Antibody Fv variants against a DNA-binding protein

The target is a DNA-binding protein, or one domain of it: MHSPLRRMRIAHNFTLSHVAQEIRIDPATLSRIERCEQVPSVELAERLAKFYGGEINELQILYPNRYQPEEQHSMNGYSES

The starting Fv, numbered sequentially along each chain: VH: QVQLQESGPGLVKPSETLSLTCTVSGFNVSGANWHWVRQAPGKGLEWLGVIDILGRTRYNTPFTSRLTISVDTSKNQFSLKLSSVTAADTAVYYCAGQQYGGLNHWGQGTLVTVSS VL: EIVLTQSPDFQSVTPKEKVTITCRASQSLMFRLHWYQQKPDQSPKLLIKHISQLLSGIPSRFSGSGSGTDFTLTINSLEAEDAATYYCQQTQDFPPTFGQGTKLEIK

Computed backbone of the complex, before any changes:
């Protein structure tokens, strides 16, 4: 499962351990959140969004199914030049 | 093939407002954090501010009262306005896009001269 | 705010030499330190993010290292095209800041 949060960490080339240490949570907890097996608190979602400098928002972290890649749901960041 | 291009007047009179637009091609302007950086002639880089994917802005301290950054999603553009300019605001202005921690997309830069 | 001080300000270098540029931060940085190259009359170009992560398309002769307050950009075998001004940048604390730049010229 590739949640928006997991995709963000991988794109930054960070390890689970690095991120977990920086935001002060257990790496196993971060793994479960990224795999959508645990819902983070609003406060944790805010800390994660801040850690990534606003490149991901709290809604993408709290509601990963809204932002899963698929044909009808994909928000294309590209436009015709 | 994300491309950024600054546009706007190259000459601005003192006390007036400097207004620049960055046109984004090959990427949706809503999908990244967008920055303005300037460089006075012969000087280093100075970070001005950012607008994030939620439309929230943060400005470098000397500019908080004079700087506005905004996004126009219908034109796929973001913009800078700097009010009450002086000769000290003469610089090359760059728009830049942030992706995964760094500023990895830059416009060509546009020189703005503040002169009467 | 975090002040970044680069050394040297200017260096005249011979092709194929190893070149080292340093960046010293006024406060300890965990990992949010980046390096940019700016060739004459061009926009800055991101070379390295997060201390040591080389961007796609950047030659492997470039590397970054460091921790705490001391960081280094290394060019292992300088090429003529590497003549440029190099800037470090931190994004750990607001506001993001750049070092003053290091200009490399070819002898």
């Amino acid at each position: 499962m590739h949640s928006p949060l997991r995709r963000m960490r991988i794109a930054h080339n960070f390890t689970l351990s690095h991120v977990a240490q920086e935001i002060r949570i257990d790496p196993a907890t971060l793994s479960r959140i990224e795999r959508c097996e645990q819902v983070p608190s609003v406060e944790l979602a805010e800390r994660l969004a801040k850690f990534y400098g606003g490149e991901i928002n709290e809604l993408q972290i709290l509601y990963p199914n809204r932002y899963q890649p698929e044909e009808q749901h994909s928000m294309n960041g590209y436009s015709e030049s | 093939q994300v491309q950024l291009q600054e546009s706007g007047p190259g000459l601005v009179k003192p006390s007036e407002t400097l207004s620049l637009t960055c046109t984004v091609s090959g990427f949706n302007v809503s999908g990244a954090n967008w920055h303005w950086v300037r460089q006075a002639p012969g000087k280093g880089l100075e970070w001005l501010g950012v607008i994030d994917i939620l439309g929230r802005t943060r400005y470098n301290t000397p500019f908080t009262s004079r700087l506005t950054i905004s996004v126009d999603t219908s034109k796929n553009q973001f913009s800078l306005k700097l009010s009450s300019v002086t000769a000290a605001d003469t610089a090359v202005y760059y728009c830049a896009g942030q992706q995964y921690g760094g500023l990895n997309h830059w416009g060509q830069g546009t020189l703005v001269t503040v002169s009467s | 705010e975090i002040v970044l001080t680069q050394s040297p300000d200017f260096q005249s270098v011979t092709p194929k030499e190893k070149v080292t540029i340093t960046c010293r931060a006024s406060q300890s940085l965990m990992f949010r330190l980046h390096w940019y190259q700016q060739k004459p009359d061009q926009s800055p170009k991101l070379l390295i993010k997060h201390i040591s992560q080389l961007l796609s398309g950047i030659p492997s002769r470039f590397s970054g290292s460091g921790s705490g307050t001391d960081f280094t950009l290394t060019i292992n075998s300088l090429e003529a095209e590497d003549a440029a001004t190099y800037y470090c940048q931190q994004t750990q604390d607001f506001p993001p800041t750049f070092g003053q730049g290091t200009k490399l010229e070819i002898k």

All structures and binding outcomes here are computed predictions, and none is a measurement.

1. What happens when the starting Fv, the first parent sequence, takes the mutation VL His50 to Phe? The candidate is predicted to bind worse, so His50 stays. In CDR-L2, the histidine rests against target Phe14. The model cannot place the mutant reliably, which leaves no new contacts to explain the result.

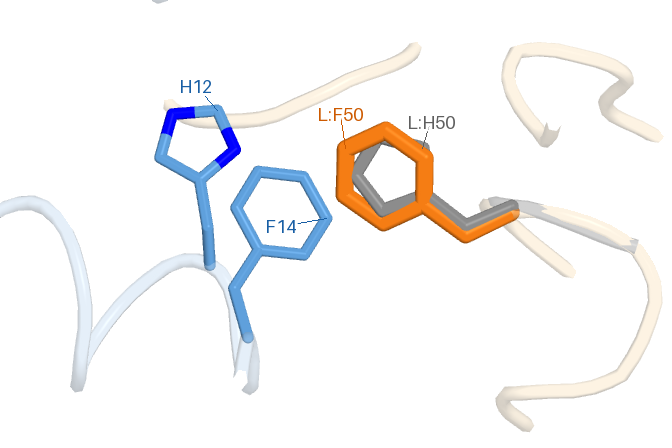
VL His50 (gray) to Phe (orange), overlaid on the parent pose, with target His12 and Phe14 in blue. Here and below, any dashes link polar atoms that lie close in one sampled model; the description keeps to bonds found in a majority of the models.

2. How does VL Met30 to Ser fare in CDR-L1? It scores far above the parent sequence and takes its place. Methionine only grazes target Glu22, whereas serine forms a hydrogen bond to it. A small hydroxyl donor probably suits this carboxylate much better than a long, nonpolar side chain does.

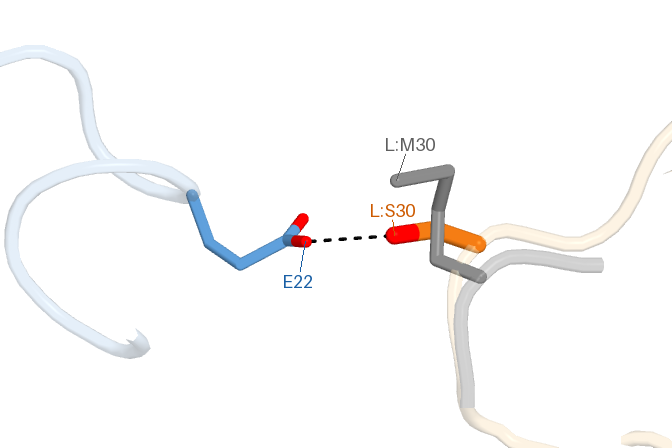
VL Met30 to Ser, beside target Glu22.

3. What does VH Leu54 to Asn do in CDR-H2? Predicted binding is about the same, and the parent sequence keeps leucine. Leucine lies against target Asn57, while the similarly sized asparagine hydrogen-bonds to it. The polar contact may only just repay the lost packing and the cost of removing water from the amide.

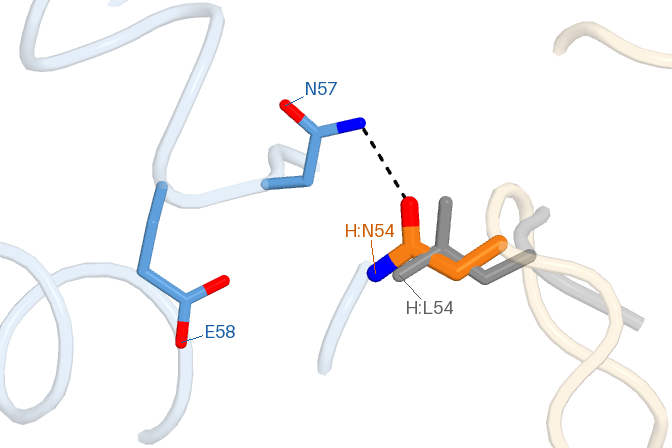
VH Leu54 to Asn, with target Asn57 and Glu58.

4. In CDR-H3, what is the effect of VH Tyr100 to His? The mutation is computed to be unfavorable and is dropped. Tyrosine lies across Met8, Ala11 and His12 of a target helix, and its backbone hydrogen-bonds to target Glu55. Histidine loses Met8, though it keeps the rest and adds a backbone hydrogen bond to His12. Tyrosine's longer reach seems to be worth more than the added bond.

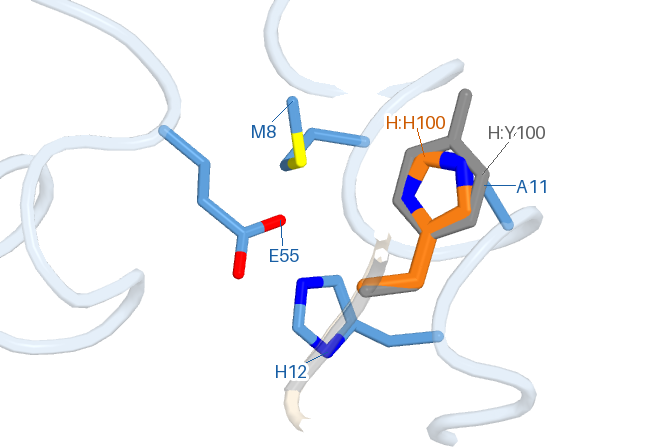
VH Tyr100 to His in the candidate's pose, with target Met8, Ala11, His12 and Glu55.

5. What about VL His50 to Ile? By the model, this candidate is far less likely to bind than the parent sequence. Histidine offers a flat ring to target Phe14, and with isoleucine no dependable complex emerges. A branched aliphatic side chain may be the wrong shape for that aromatic surface.

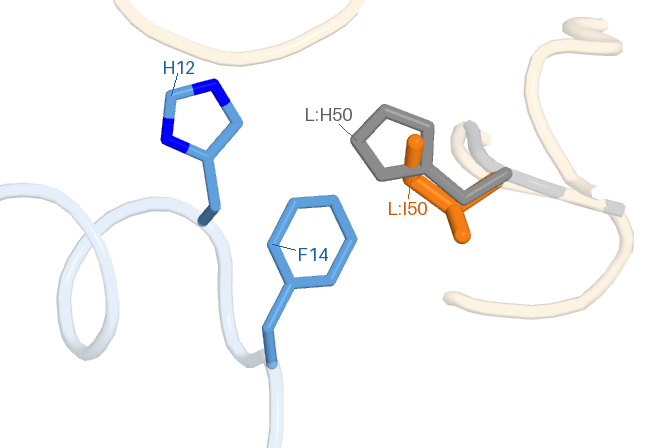
VL His50 to Ile, overlaid on the parent pose near target His12 and Phe14.

6. How does CDR-H1 respond to VH Asn33 to Asp? The candidate scores far below the parent sequence. Asparagine hydrogen-bonds to the backbone of target Gly53, while the mutant's placement is uncertain. Aspartate has nearly the same shape but lacks the amide donor, and it would bring a negative charge close to target Glu55. Either change could account for the loss.

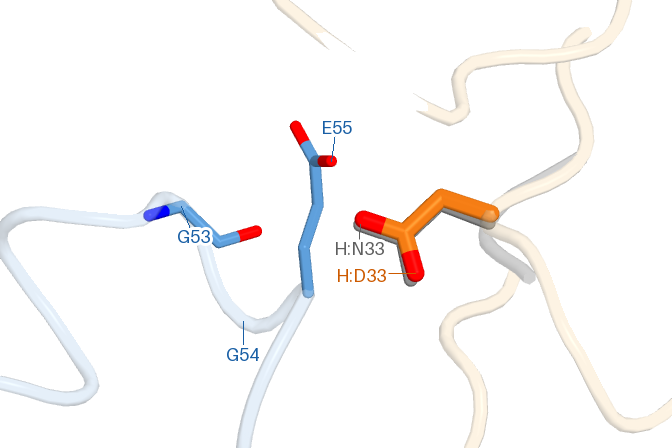
VH Asn33 to Asp, overlaid on the parent pose near target Gly53, Gly54 and Glu55.

7. What follows from VH Gly101 to Leu in CDR-H3? The Fv is predicted to bind much worse, and the model settles on no clear docking. The glycine backbone hydrogen-bonds to target Glu55. Leucine probably crowds this close approach or disfavors a loop conformation that glycine adopts easily.

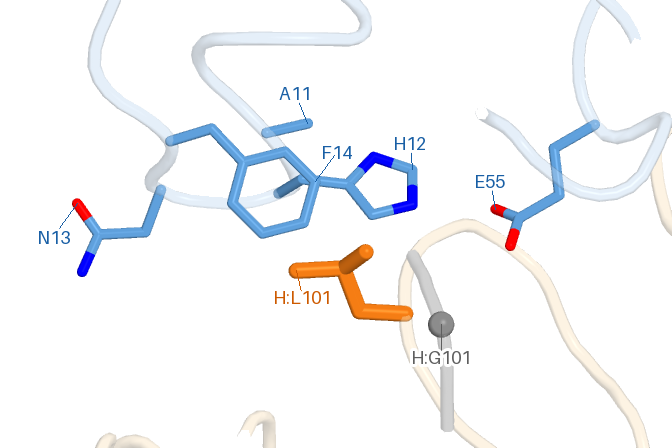
VH Gly101 to Leu, overlaid on the parent pose near target Ala11 through Phe14 and Glu55.

8. Where does VH Tyr100 to Val land? It scores far below the parent sequence, without a trustworthy pose. Valine is hydrophobic, but it is short and branches near the backbone. It presumably cannot cover target Met8, Ala11 and His12 as the tyrosine ring does.

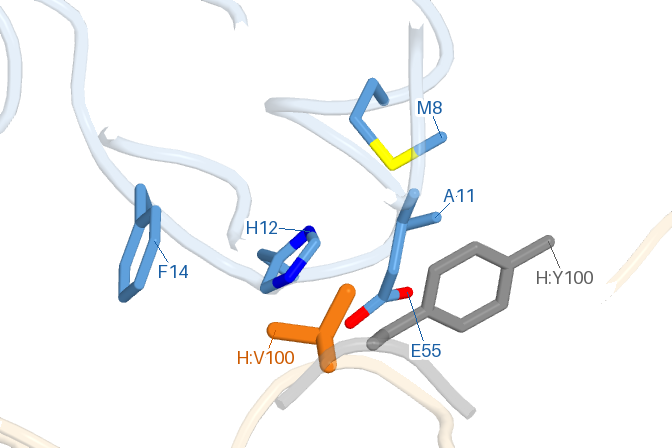
VH Tyr100 to Val, overlaid on the parent pose near target Met8, Ala11, His12 and Glu55.

9. What comes of VL Phe31 to Thr in CDR-L1? This mutation is computed to be strongly unfavorable. The phenylalanine nestles among target Phe14, His18, Glu22 and Phe51, a largely aromatic patch. Threonine's contacts cannot be assigned with confidence, but so small and polar a residue would likely leave much of the patch uncovered.

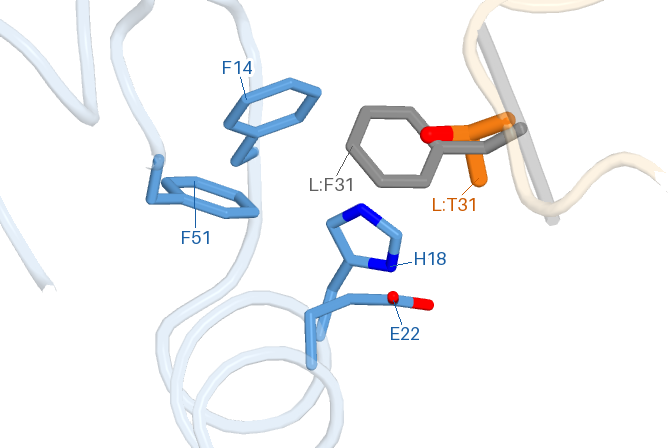
VL Phe31 to Thr, overlaid on the parent pose near target Phe14, His18, Glu22 and Phe51.

10. How does VL Ser30 to Asp compare? It is predicted to bind far worse, so serine remains. Serine hydrogen-bonds to target Glu22, whereas the aspartate candidate has no well-defined position on the target. The likely cause is that a donor gives way to a carboxylate, setting like charges side by side.

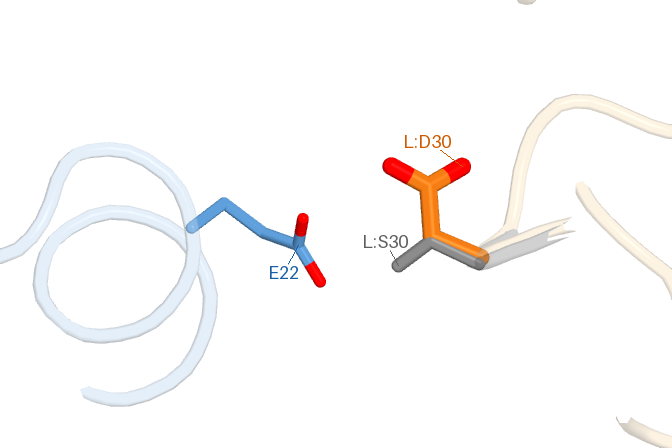
VL Ser30 to Asp, overlaid on the parent pose near target Glu22.

11. What does VL His50 to Phe do in a parent sequence that carries VL Ser30? The candidate is more likely to bind, by the model, and becomes the parent sequence. Histidine contacts target Phe14, while phenylalanine meets both Phe14 and His12, suggesting a fuller fit for the nonpolar ring. Candidate 1 has the same mutation with the opposite outcome and differs only at VL position 30. Perhaps the serine's bond to target Glu22 steadies the complex enough for the ring to contribute.

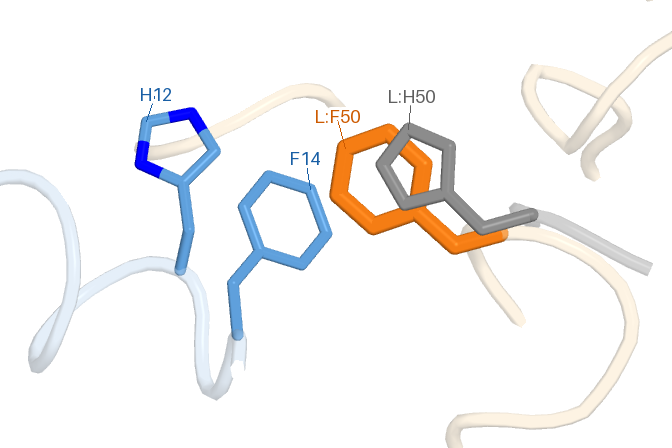
VL His50 to Phe, beside target His12 and Phe14.

12. What is the result of VL Phe31 to Asp? The candidate scores far below the new parent sequence and yields no reliable complex. The ring that lies among target Phe14, His18, Glu22 and Phe51 is gone. As with threonine, lost aromatic packing is a plausible cause, and repulsion from Glu22 may add to it.

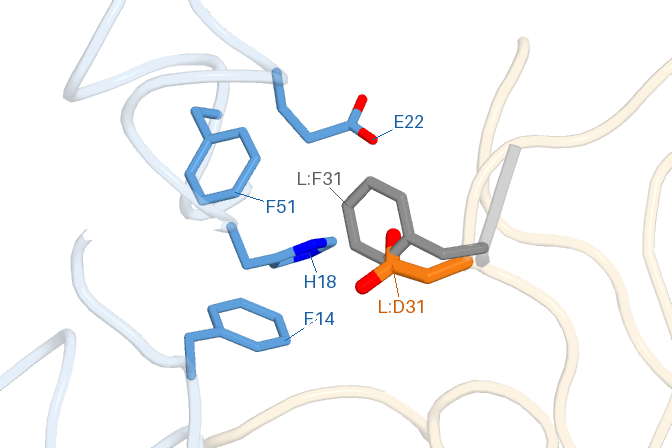
VL Phe31 to Asp, overlaid on the parent pose near target Phe14, His18, Glu22 and Phe51.

13. How does VH Tyr100 to Trp turn out? The model finds it much less likely to bind and leaves its docking unresolved. Tyrosine fits against target Met8, Ala11 and His12, where the broader indole may be too bulky. Together with histidine and valine, this suggests that the site selects for size and shape as well as aromatic character.

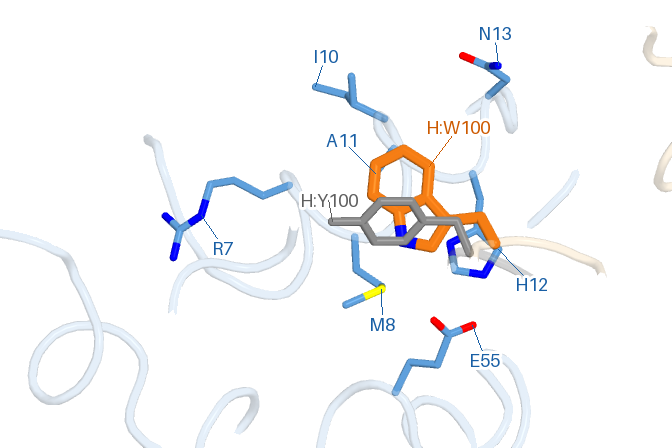
VH Tyr100 to Trp, overlaid on the parent pose near target residues including Met8, Ala11, His12 and Glu55.

14. What happens with VH Leu54 to Phe? It is computed to be highly unfavorable. Leucine sits against target Asn57, but the phenylalanine candidate cannot be positioned with any certainty. There may be too little room beside this target loop for a rigid ring.

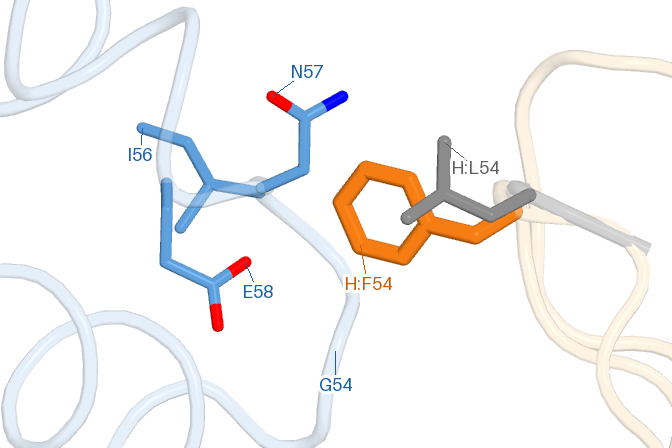
VH Leu54 to Phe, overlaid on the parent pose near target Gly54, Ile56, Asn57 and Glu58.

15. And with VH Leu54 to Ser? This candidate is predicted to bind better and is carried forward as the parent sequence. Serine replaces leucine's packing against target Asn57 with a hydrogen bond, and VH Asn33 and VH Ile53 both gain contact with target Glu55. Asparagine also bonds to Asn57 in candidate 3 without a gain, so that bond alone is an unlikely explanation. Serine's small size may let the neighboring residues settle closer.

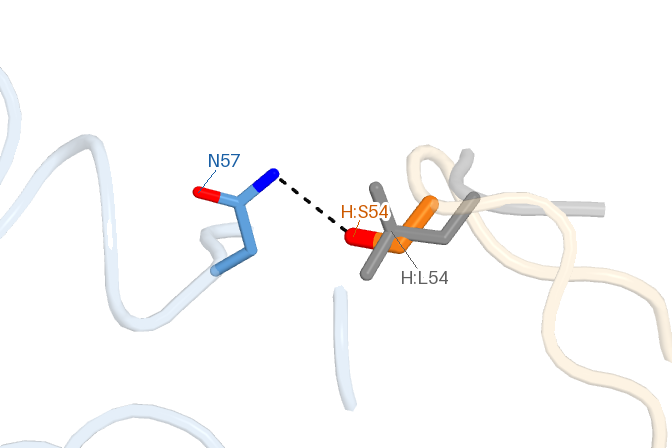
VH Leu54 to Ser, beside target Asn57.

16. What does VL Phe50 to Ile change? The candidate scores far below the parent sequence, which keeps phenylalanine. Isoleucine still touches target His12 and Phe14, but the Fv shifts. VH Asn33 trades its hydrogen bond with the backbone of target Gly53 for one with the backbone of Glu55, and both it and VH Ile53 lose their packing against Glu55. VH Asp52 gains a hydrogen bond to target Asn57, and VH Ile53 reaches target Gln60, apparently without compensating. A ring at VL position 50 may therefore help set how VH meets the target too.

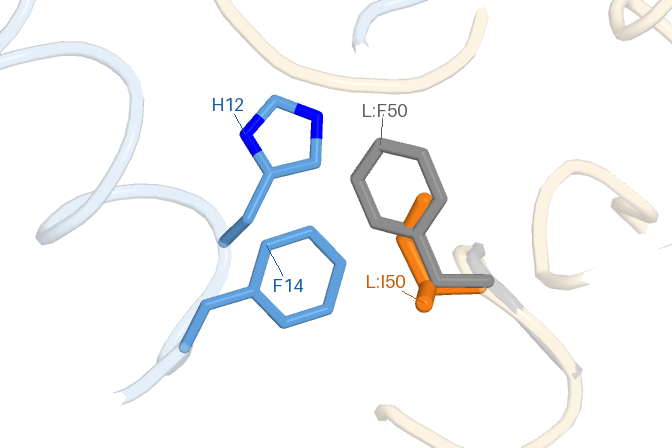
VL Phe50 to Ile in the candidate's pose, with target His12 and Phe14.

The best of the series is candidate 15, which combines VL Met30 to Ser, VL His50 to Phe and VH Leu54 to Ser. It is predicted to bind far better than the starting Fv, and its interface is modelled with confidence.

Its sequence is: VH: QVQLQESGPGLVKPSETLSLTCTVSGFNVSGANWHWVRQAPGKGLEWLGVIDISGRTRYNTPFTSRLTISVDTSKNQFSLKLSSVTAADTAVYYCAGQQYGGLNHWGQGTLVTVSS VL: EIVLTQSPDFQSVTPKEKVTITCRASQSLSFRLHWYQQKPDQSPKLLIKFISQLLSGIPSRFSGSGSGTDFTLTINSLEAEDAATYYCQQTQDFPPTFGQGTKLEIK

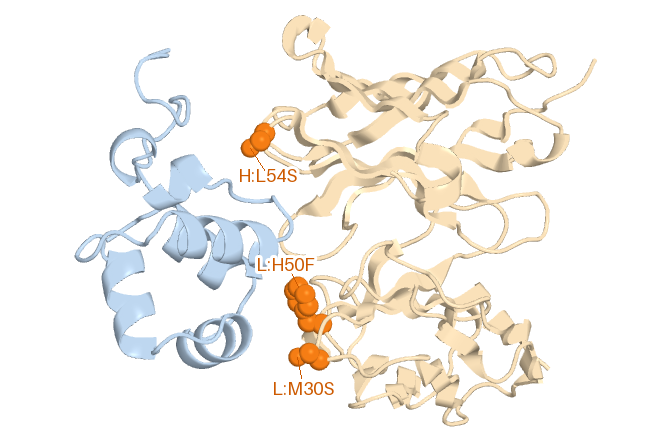
The whole final complex, with the target pale blue, the Fv pale orange and the side chains that differ from the start as orange spheres.

Against this target, the predictions favor well-fitted aromatic rings on the helical surfaces and the adjoining Phe14. VH Tyr100 covers target Met8, Ala11 and His12, and VL Phe31 fills the patch of target Phe14, His18, Glu22 and Phe51. VL Phe50 spans target His12 and Phe14, though it is favored over histidine only in the background with VL Ser30.

Around these rings, the model prefers compact residues that form hydrogen bonds: VL Ser30 for target Glu22, VH Ser54 for target Asn57, and the neutral amide of VH Asn33 for the backbone of target Gly53. Target Glu55 is held by VH Gln98 and the backbones of VH Tyr100 and Gly101. VL Arg32 and VL Gln53 bond to the target backbone at Phe51 and His12, respectively, but like VH Gln98 they are not varied here.

The predictions argue against aspartate at VL positions 30 and 31 or VH position 33, all near target glutamates. They also disfavor extra bulk at VH positions 54, 100 and 101, a smaller ring at VH position 100, and short or branched side chains in place of the interface rings.